# Editing a nanobody against a GIY-YIG domain-containing protein

The target, a GIY-YIG domain-containing protein: MFFCYIARCSDESLYVGSCADLRLREVRHNAGAGALYTKYRRPVRIVYSESFASRKDAVKREMQIKKWRREKKENLIKFGHPNGEINF

The starting binder, a nanobody: QVQLQESGGGLVQPGGSLRLSCAASGFTIEDYVMSWVRQAPGEGREWVSSISLFSGEPYYADSVKGRFTIARDNVKNTLYLLMDSLKSDDTAVYYCARRSPGTPRFDSWGQGTQVTVSS

The two are predicted to dock like this:
């Protein structure tokens, strides 16, 4: 199982990444061993994730979400959809 | 098996308060985005509030912001909605729902609990 995730940083910025273990990845970010961007913006909190059977698919989704404007990322976190639609 | 069971609804006067509970079983509530959704008579479902996995960051619909509080008790594996300053517009069946990992859909729903606000 692999994940694409969005984390909120101490300055309220959003970081998009992928990993095999969400808890471990959050720990590595907060230990300063995650990414340069998050190293100086700790604490980092994972607030959204999506699961995938392959690492390739998780990375593909990560690259897609990274390109989105802040509003789309916030809608994804809040509603599970970049446009703010909710699937009932 | 995944189950969600709401309780705590009832009849209350405008300006009143209620606490809804949602007991979860078959999964660890902290690992999922959990939500409250309501449906008023003759209307579609309306998202009310969500709480993020892990850290538990709360999110609210504009219509309830400042009046409702979502909370999670990871020991009891239970989600809460604290409703204050209730209005007639808040009358609805309130559902607890789990967001499906990897999709924008909800994959589990409770049966709902009725909240009625009338004088």
């Amino acid at each position: 199982m692999f994940f694409c995730y969005i984390a909120r940083c101490s300055d309220e910025s959003l970081y998009v990444g992928s990993c095999a273990d969400l808890r471990l990845r959050e720990v590595r970010h907060n230990a300063g061993a995650g990414a340069l961007y998050t190293k100086y913006r700790r604490p980092v909190r994972i607030v959204y994730s999506e699961s995938f059977a392959s690492r390739k698919d998780a990375v593909k989704r990560e690259m897609q979400i990274k390109k989105w404007r802040r509003e789309k990322k916030e809608n994804l976190i809040k509603f599970g959809h970049p446009n703010g639609e909710i699937n009932f | 098996q995944v189950q969600l069971q709401e309780s705590g609804g009832g009849l209350v006067q405008p300006g009143g308060s209620l606490r809804l509970s949602c007991a979860a079983s078959g999964f660890t509530i902290e690992d999922y985005v959990m939500s409250w959704v309501r449906q008023a008579p003759g209307e579609g479902r309306e998202w009310v509030s969500s709480i993020s996995l892990f850290s538990g960051e709360p999110y609210y619909a504009d219509s309830v912001k400042g009046r409702f509080t979502i909370a999670r008790d990871n020991v009891k594996n239970t989600l809460y909605l604290l409703m204050d300053s209730l209005k007639s517009d808040d009358t609805a069946v309130y559902y607890c729902a789990r967001r499906s990992p990897g999709t924008p859909r909800f994959d589990s729903w409770g049966q709902g609990t009725q909240v009625t606000v009338s004088s």

Residues are numbered sequentially along each chain, not by an antibody scheme.

The site spans helices, strands and a loop near the target's C-terminus. The binder's CDR1 forms salt bridges with target R23, while CDR2 lies across the strand carrying target R45 to Y48. CDR3 and the framework meet the target between I77 and F88. Every structure and change in binding described here is computed rather than measured.

Each variant is built on the best design so far, called the parent sequence, and compared with it.

## 1. L53→P

After L53→P, the binder is predicted to bind more loosely. This CDR2 leucine rests against target V47 and Y48, whereas proline reaches only Y48. Nearby, binder E57 loses its salt bridge to target R8, suggesting that proline's constrained backbone also disturbs the loop. Leucine stays.

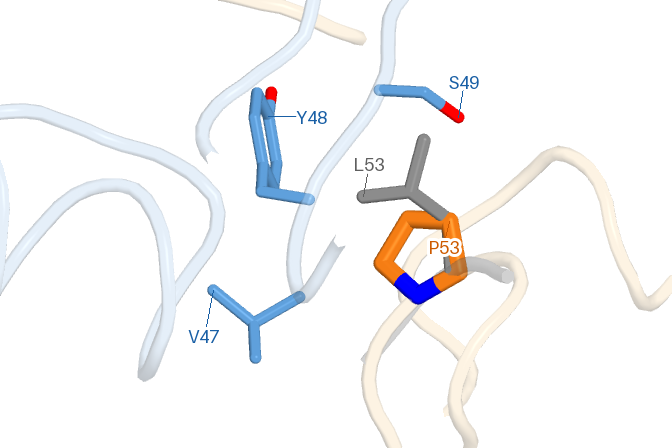
L53→P beside target V47, Y48 and S49, with the old binder laid onto the new pose, the old side chain gray, the new one orange and target residues blue. Only one of the repeated predictions is pictured each time, with dashes for its possible hydrogen bonds; the text counts only contacts that most of the models share.

## 2. F106→Y

The binder bearing F106→Y outperforms the parent sequence in predicted binding. In CDR3, phenylalanine contacts target I86 and F88, while tyrosine keeps only F88. The edit preserves the aromatic ring and adds a hydroxyl, but no new contact explains the gain. Y106 is carried forward.

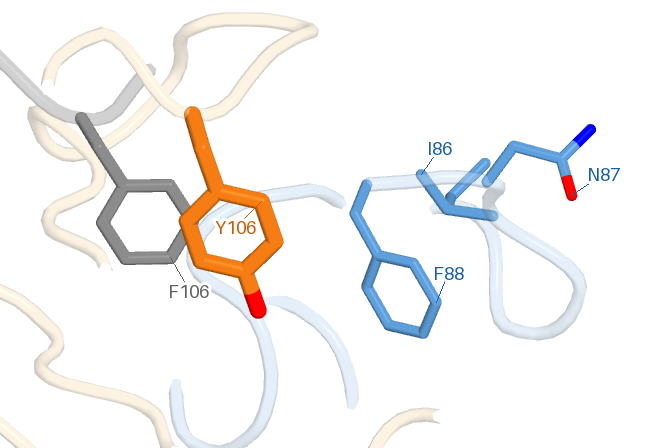
F106→Y beside target I86, N87 and F88.

## 3. Y59→V/R99→M

Here the binder carries Y59→V/R99→M, and its predicted binding falls far below that of the parent sequence. Y59 in CDR2 hydrogen-bonds to target R8 and leans on I77 and K78. R99 in CDR3 hydrogen-bonds to the target's F79 backbone and contacts G80.

The variant cannot be placed reliably on the target. Neither new side chain can form those hydrogen bonds, which may matter, but the two effects cannot be separated. Both edits are dropped.

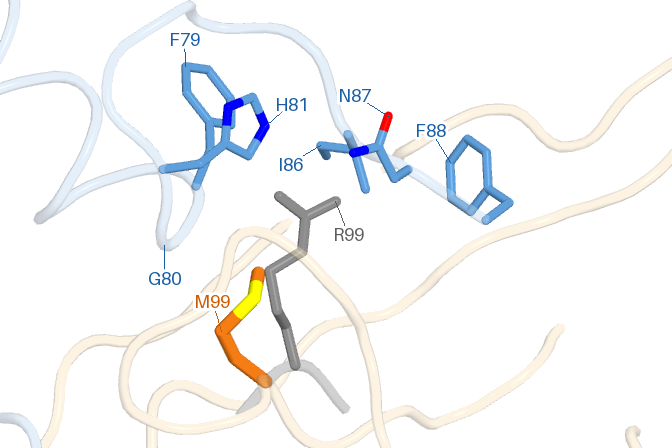
R99→M with target F79 to H81 and I86 to F88.

## 4. R105→Y

Should R105→Y be adopted, the target is expected to be held much more weakly. This CDR3 arginine has no consistent target contact in the parent sequence, and tyrosine only grazes target N87. The contacts do not explain so large a loss. Arginine remains.

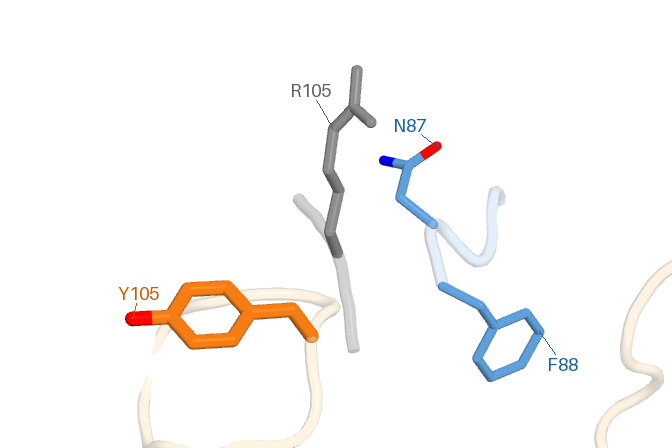
R105→Y near target N87 and F88.

## 5. S52→F

The computed result for S52→F is much weaker binding. The small CDR2 serine lightly touches target V47 and I77, and with phenylalanine no dependable binding arrangement emerges. The ring is probably too large for the space, and the edit is discarded.

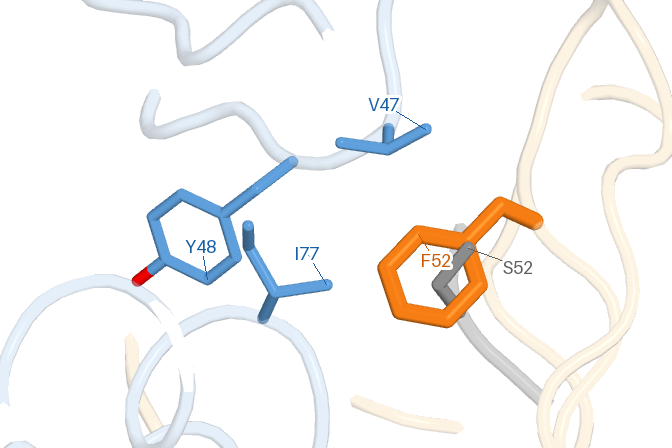
S52→F among target V47, Y48 and I77.

## 6. F54→Y

After F54→Y, the binder is predicted to bind far more loosely. F54 in CDR2 nestles against target L22, R23 and I46, but tyrosine retains only L22. The added hydroxyl may be hard to accommodate in a spot suited to a nonpolar ring. Phenylalanine stays.

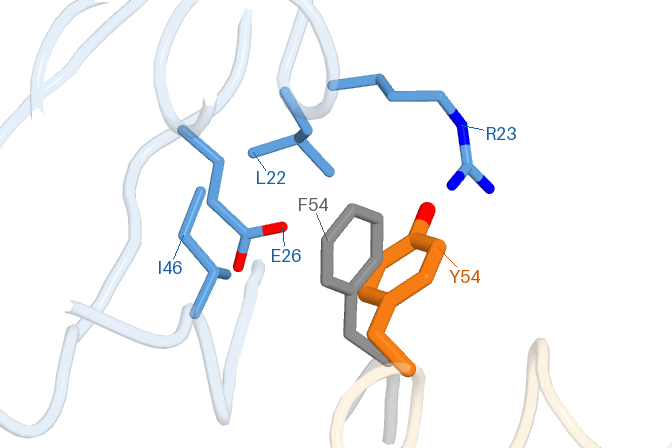
F54→Y with target L22, R23, E26 and I46.

## 7. S50→W

The binder bearing S50→W is predicted to underperform the parent sequence by a wide margin. Serine at this CDR2 position just brushes target K78, and the tryptophan variant has no reliable placement. Crowding by the bulky indole is a plausible cause. S50 is retained.

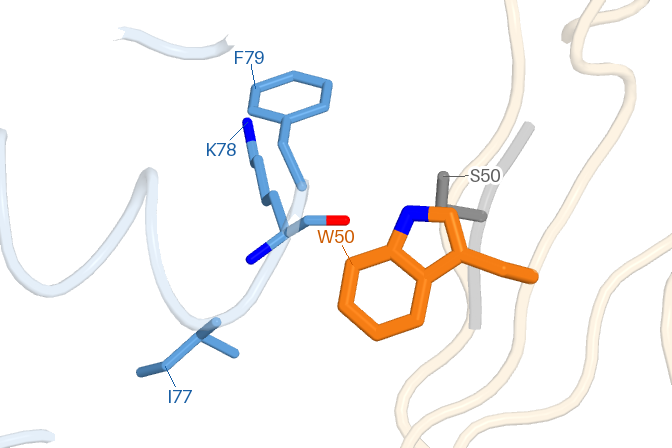
S50→W beside target I77, K78 and F79.

## 8. S52→L

This variant carries S52→L and trails the parent sequence badly in modelled binding. Leucine presses against target V47, which serine only skims. However, binder E57 loses its packing against target R45 and V47, and binder R99 loses its hydrogen bond to the target's F79 backbone. The longer side chain seems to make its contact at the expense of others, and it is not kept.

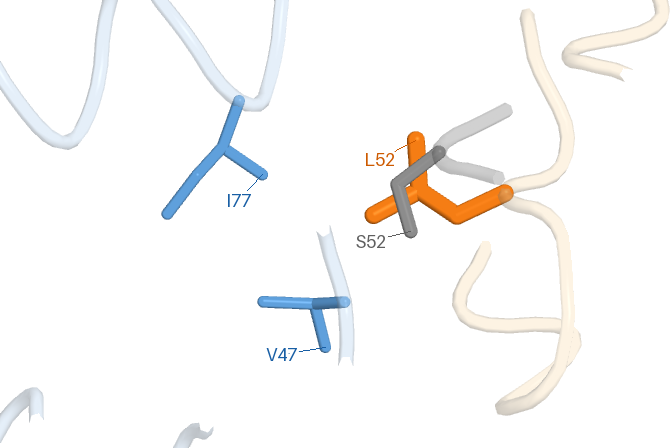
S52→L next to target V47 and I77.

## 9. S52→D

Should S52→D be adopted, the predicted hold on the target becomes far weaker. Where serine lightly meets target V47 and I77, aspartate yields no trustworthy pose. It is fairly small, so the likely problem is the cost of burying a charge beside hydrophobic residues. The parent sequence is unchanged.

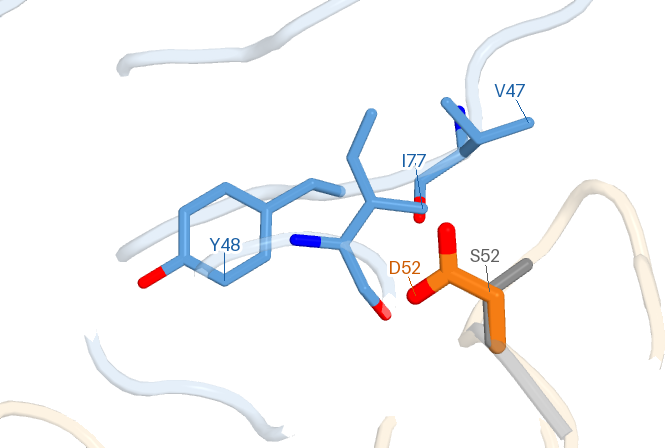
S52→D near target V47, Y48 and I77, with the variant laid onto the earlier design's pose.

## 10. S52→T

For S52→T, the computation gives tighter binding. Threonine turns serine's glancing touch on target V47 into real packing, although binder R99 loses contact with target G80. One extra methyl group appears to fill the space without the bulk of leucine or phenylalanine, or the charge of aspartate. T52 joins the parent sequence.

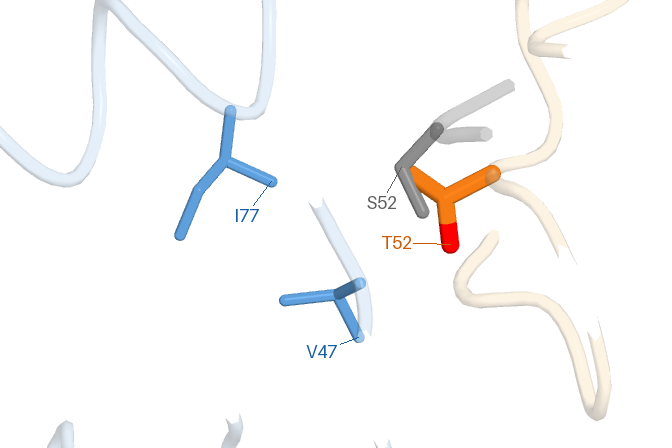
S52→T next to target V47 and I77.

## 11. V33→H/P58→T

After V33→H/P58→T, the binder is expected to bind tighter. In CDR1, V33 has no lasting target contact, while histidine just reaches target I77 and K78. Position 58 in CDR2 makes no consistent contact before or after.

Elsewhere, binder R99 regains target G80 but gives up its F79 packing and its hydrogen bond to the K78 backbone, and binder P104 leaves target H81. These shifts do not clearly explain the gain, and neither edit can be credited alone. Both are carried forward.

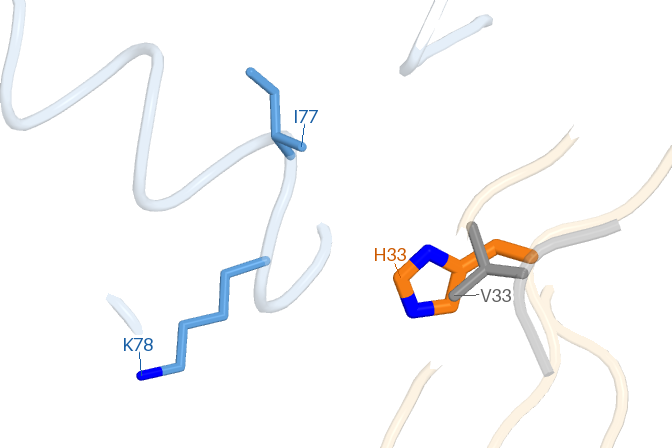
V33→H near target I77 and K78.

## 12. L53→V/E57→T

The binder bearing L53→V/E57→T falls far short of the parent sequence in predicted binding. Valine keeps leucine's contacts with target V47 and Y48. E57, also in CDR2, forms salt bridges with target R8 and R45 and lies against V47, whereas threonine offers only a hydrogen bond to R45. Lost charge pairing is the likelier cause, though neither edit is tested alone. Both are rejected.

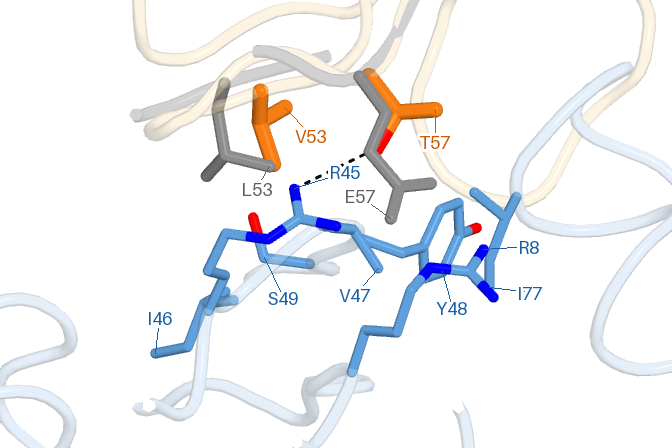
L53→V/E57→T with target R8, R45 to S49 and I77.

## 13. F54→K

Here the binder carries F54→K, and it is modelled to bind far less well than the parent sequence. Lysine only grazes target I46, giving up the ring's fit against L22, R23 and I46. Binder E30 loses its salt bridge to target R23, and binder L53 comes away from target V47 and Y48. New CDR3 contacts do not compensate. A positive charge probably suits this hydrophobic spot poorly, especially beside an arginine. F54 stays.

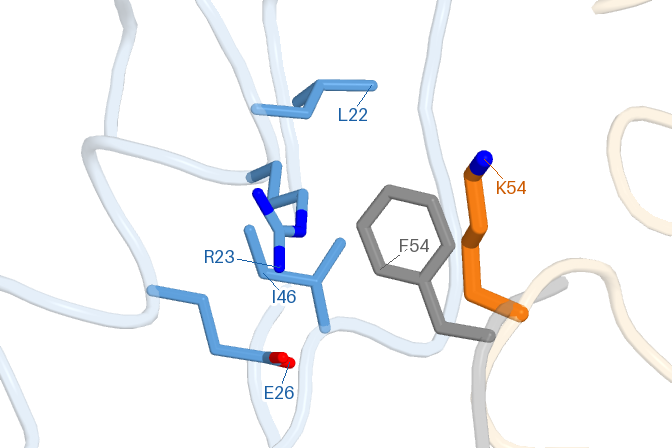
F54→K with target L22, R23, E26 and I46.

## 14. P104→I

With P104→I adopted, the target is predicted to be held more tightly. The CDR3 proline contacts only target G80, while isoleucine also reaches Y48 and E50. This broader packing seems to outweigh the losses at binder R99, which lets go of target G80 and its hydrogen bonds to the I77 and F79 backbone. I104 is carried forward.

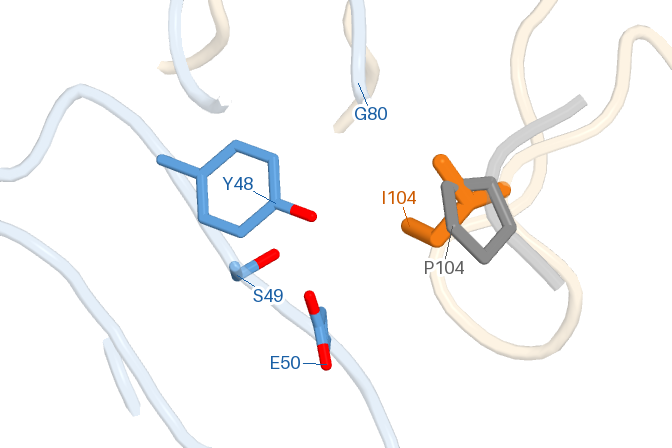
P104→I among target Y48, S49, E50 and G80.

## 15. L53→F/E57→D

The computed result for L53→F/E57→D is far weaker binding. In the parent sequence, L53 sits on target V47 and Y48, and E57 pairs with target R8 and R45. The variant's position on the target is uncertain. Phenylalanine may crowd the strand, or the shorter aspartate may miss the arginines, but the paired edits leave that open. Neither is kept.

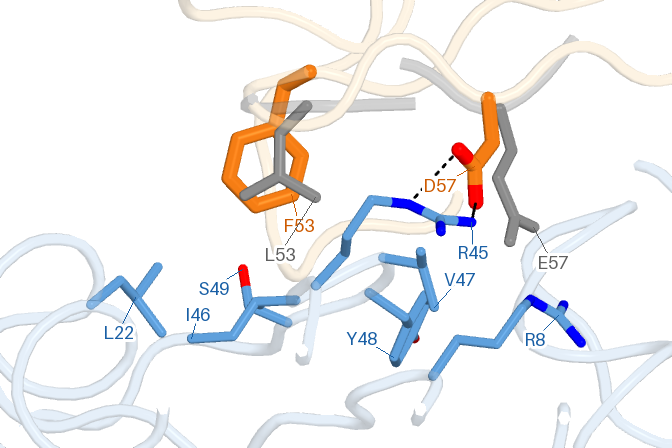
L53→F/E57→D with target R8, L22 and R45 to S49.

## 16. R105→N

After R105→N, the binder is expected to bind much more loosely. In the current parent sequence, R105 lies against target N87, which asparagine hardly reaches. Binder P101 also loses target E50 and S51, and the backbone of binder G102 loses its hydrogen bond to S51. Arginine may help maintain the shape of CDR3, which would fit the tyrosine result too. It remains in place.

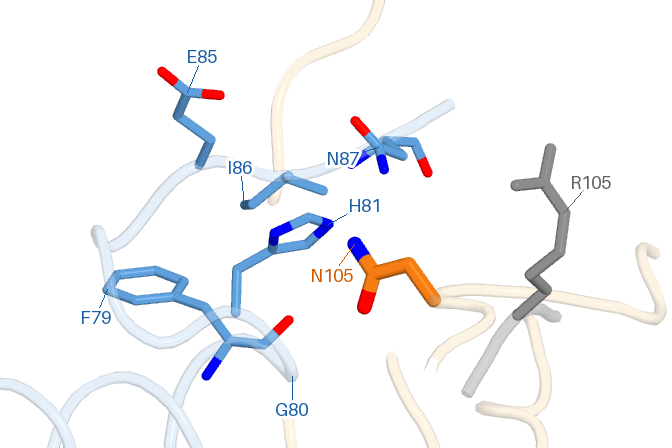
R105→N with target F79 to H81 and E85 to N87.

## 17. S55→I

The binder bearing S55→I underperforms the parent sequence in predicted binding. Both side chains at this CDR2 position rest against target R45, so the contacts offer no explanation. A small polar residue may simply suit that charged neighbor better. Serine stays.

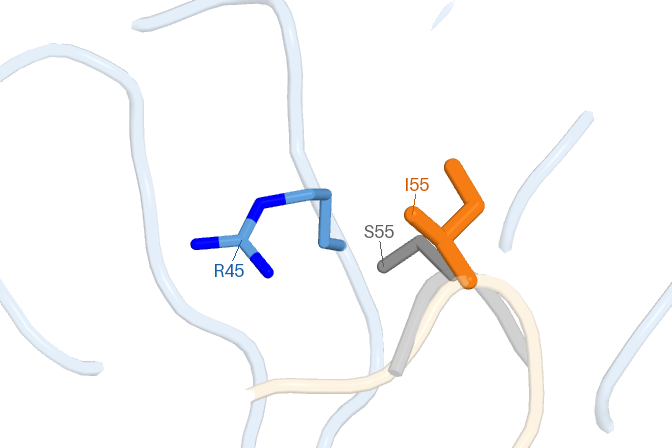
S55→I beside target R45.

## 18. F54→Y

This variant carries F54→Y, now on the updated parent sequence, and its predicted binding is again far weaker. This time tyrosine keeps the contacts with target L22, R23 and I46. The losses appear in CDR3, where binder P101 and G102 lose interactions with target S51, and binder I104 leaves target E50. Binder S55 and R99 gain hydrogen bonds without making up the difference. The hydroxyl seems unwelcome in both backgrounds, though the local contacts here do not show why. The edit is dropped.

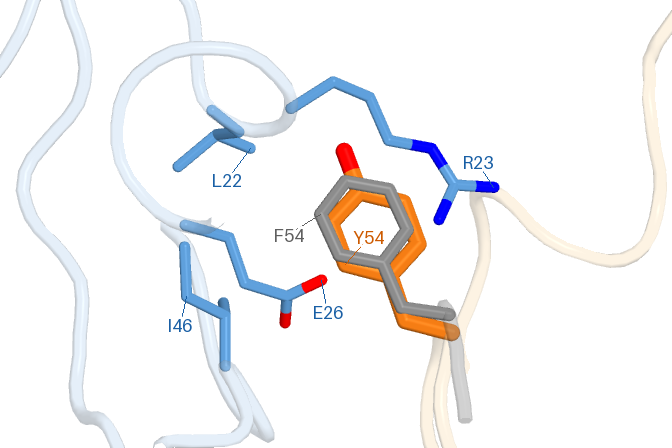
F54→Y among target L22, R23, E26 and I46.

## The best design

The best design is variant 14, which combines V33→H/S52→T/P58→T/P104→I/F106→Y. It is predicted to bind far better than the starting binder, and its interface is modelled with confidence.

Its sequence: QVQLQESGGGLVQPGGSLRLSCAASGFTIEDYHMSWVRQAPGEGREWVSSITLFSGETYYADSVKGRFTIARDNVKNTLYLLMDSLKSDDTAVYYCARRSPGTIRYDSWGQGTQVTVSS

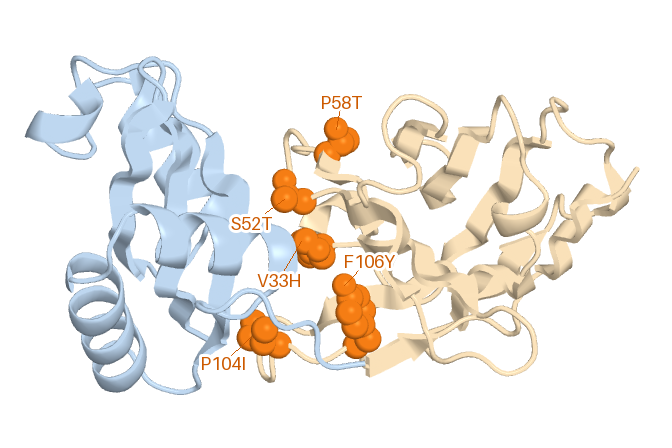
The whole final complex, with the target pale blue, the binder pale orange and the side chains that differ from the start as orange spheres.

## What this target wants from a binder

In CDR2, the predictions favor a close hydrophobic fit with charge pairing beside it. That means threonine at 52 against target V47, leucine at 53 over target V47 and Y48, and phenylalanine at 54 against target L22, R23 and I46. Glutamate at 57 pairs with target R8 and R45, and tyrosine at 59 covers target I77 and K78, though both positions are edited only in pairs. In CDR1, the unedited E30 and D31 pair with target R23.

In CDR3, the predictions favor isoleucine at 104 reaching target Y48, E50 and G80, arginine at 105 beside target N87, and tyrosine at 106 on target F88. The backbone of binder P101 and G102 hydrogen-bonds to target S51. The binder's framework adds V37, R45 and W109 around target F88, and W47 against target K78, F79 and I86. Binder H33 and T58 are favored together, with their separate roles unknown.

The predictions argue against bulk at binder positions 50 and 52, a negative charge at 52, proline at 53, a hydroxyl or positive charge at 54, isoleucine at 55, and tyrosine or asparagine at 105.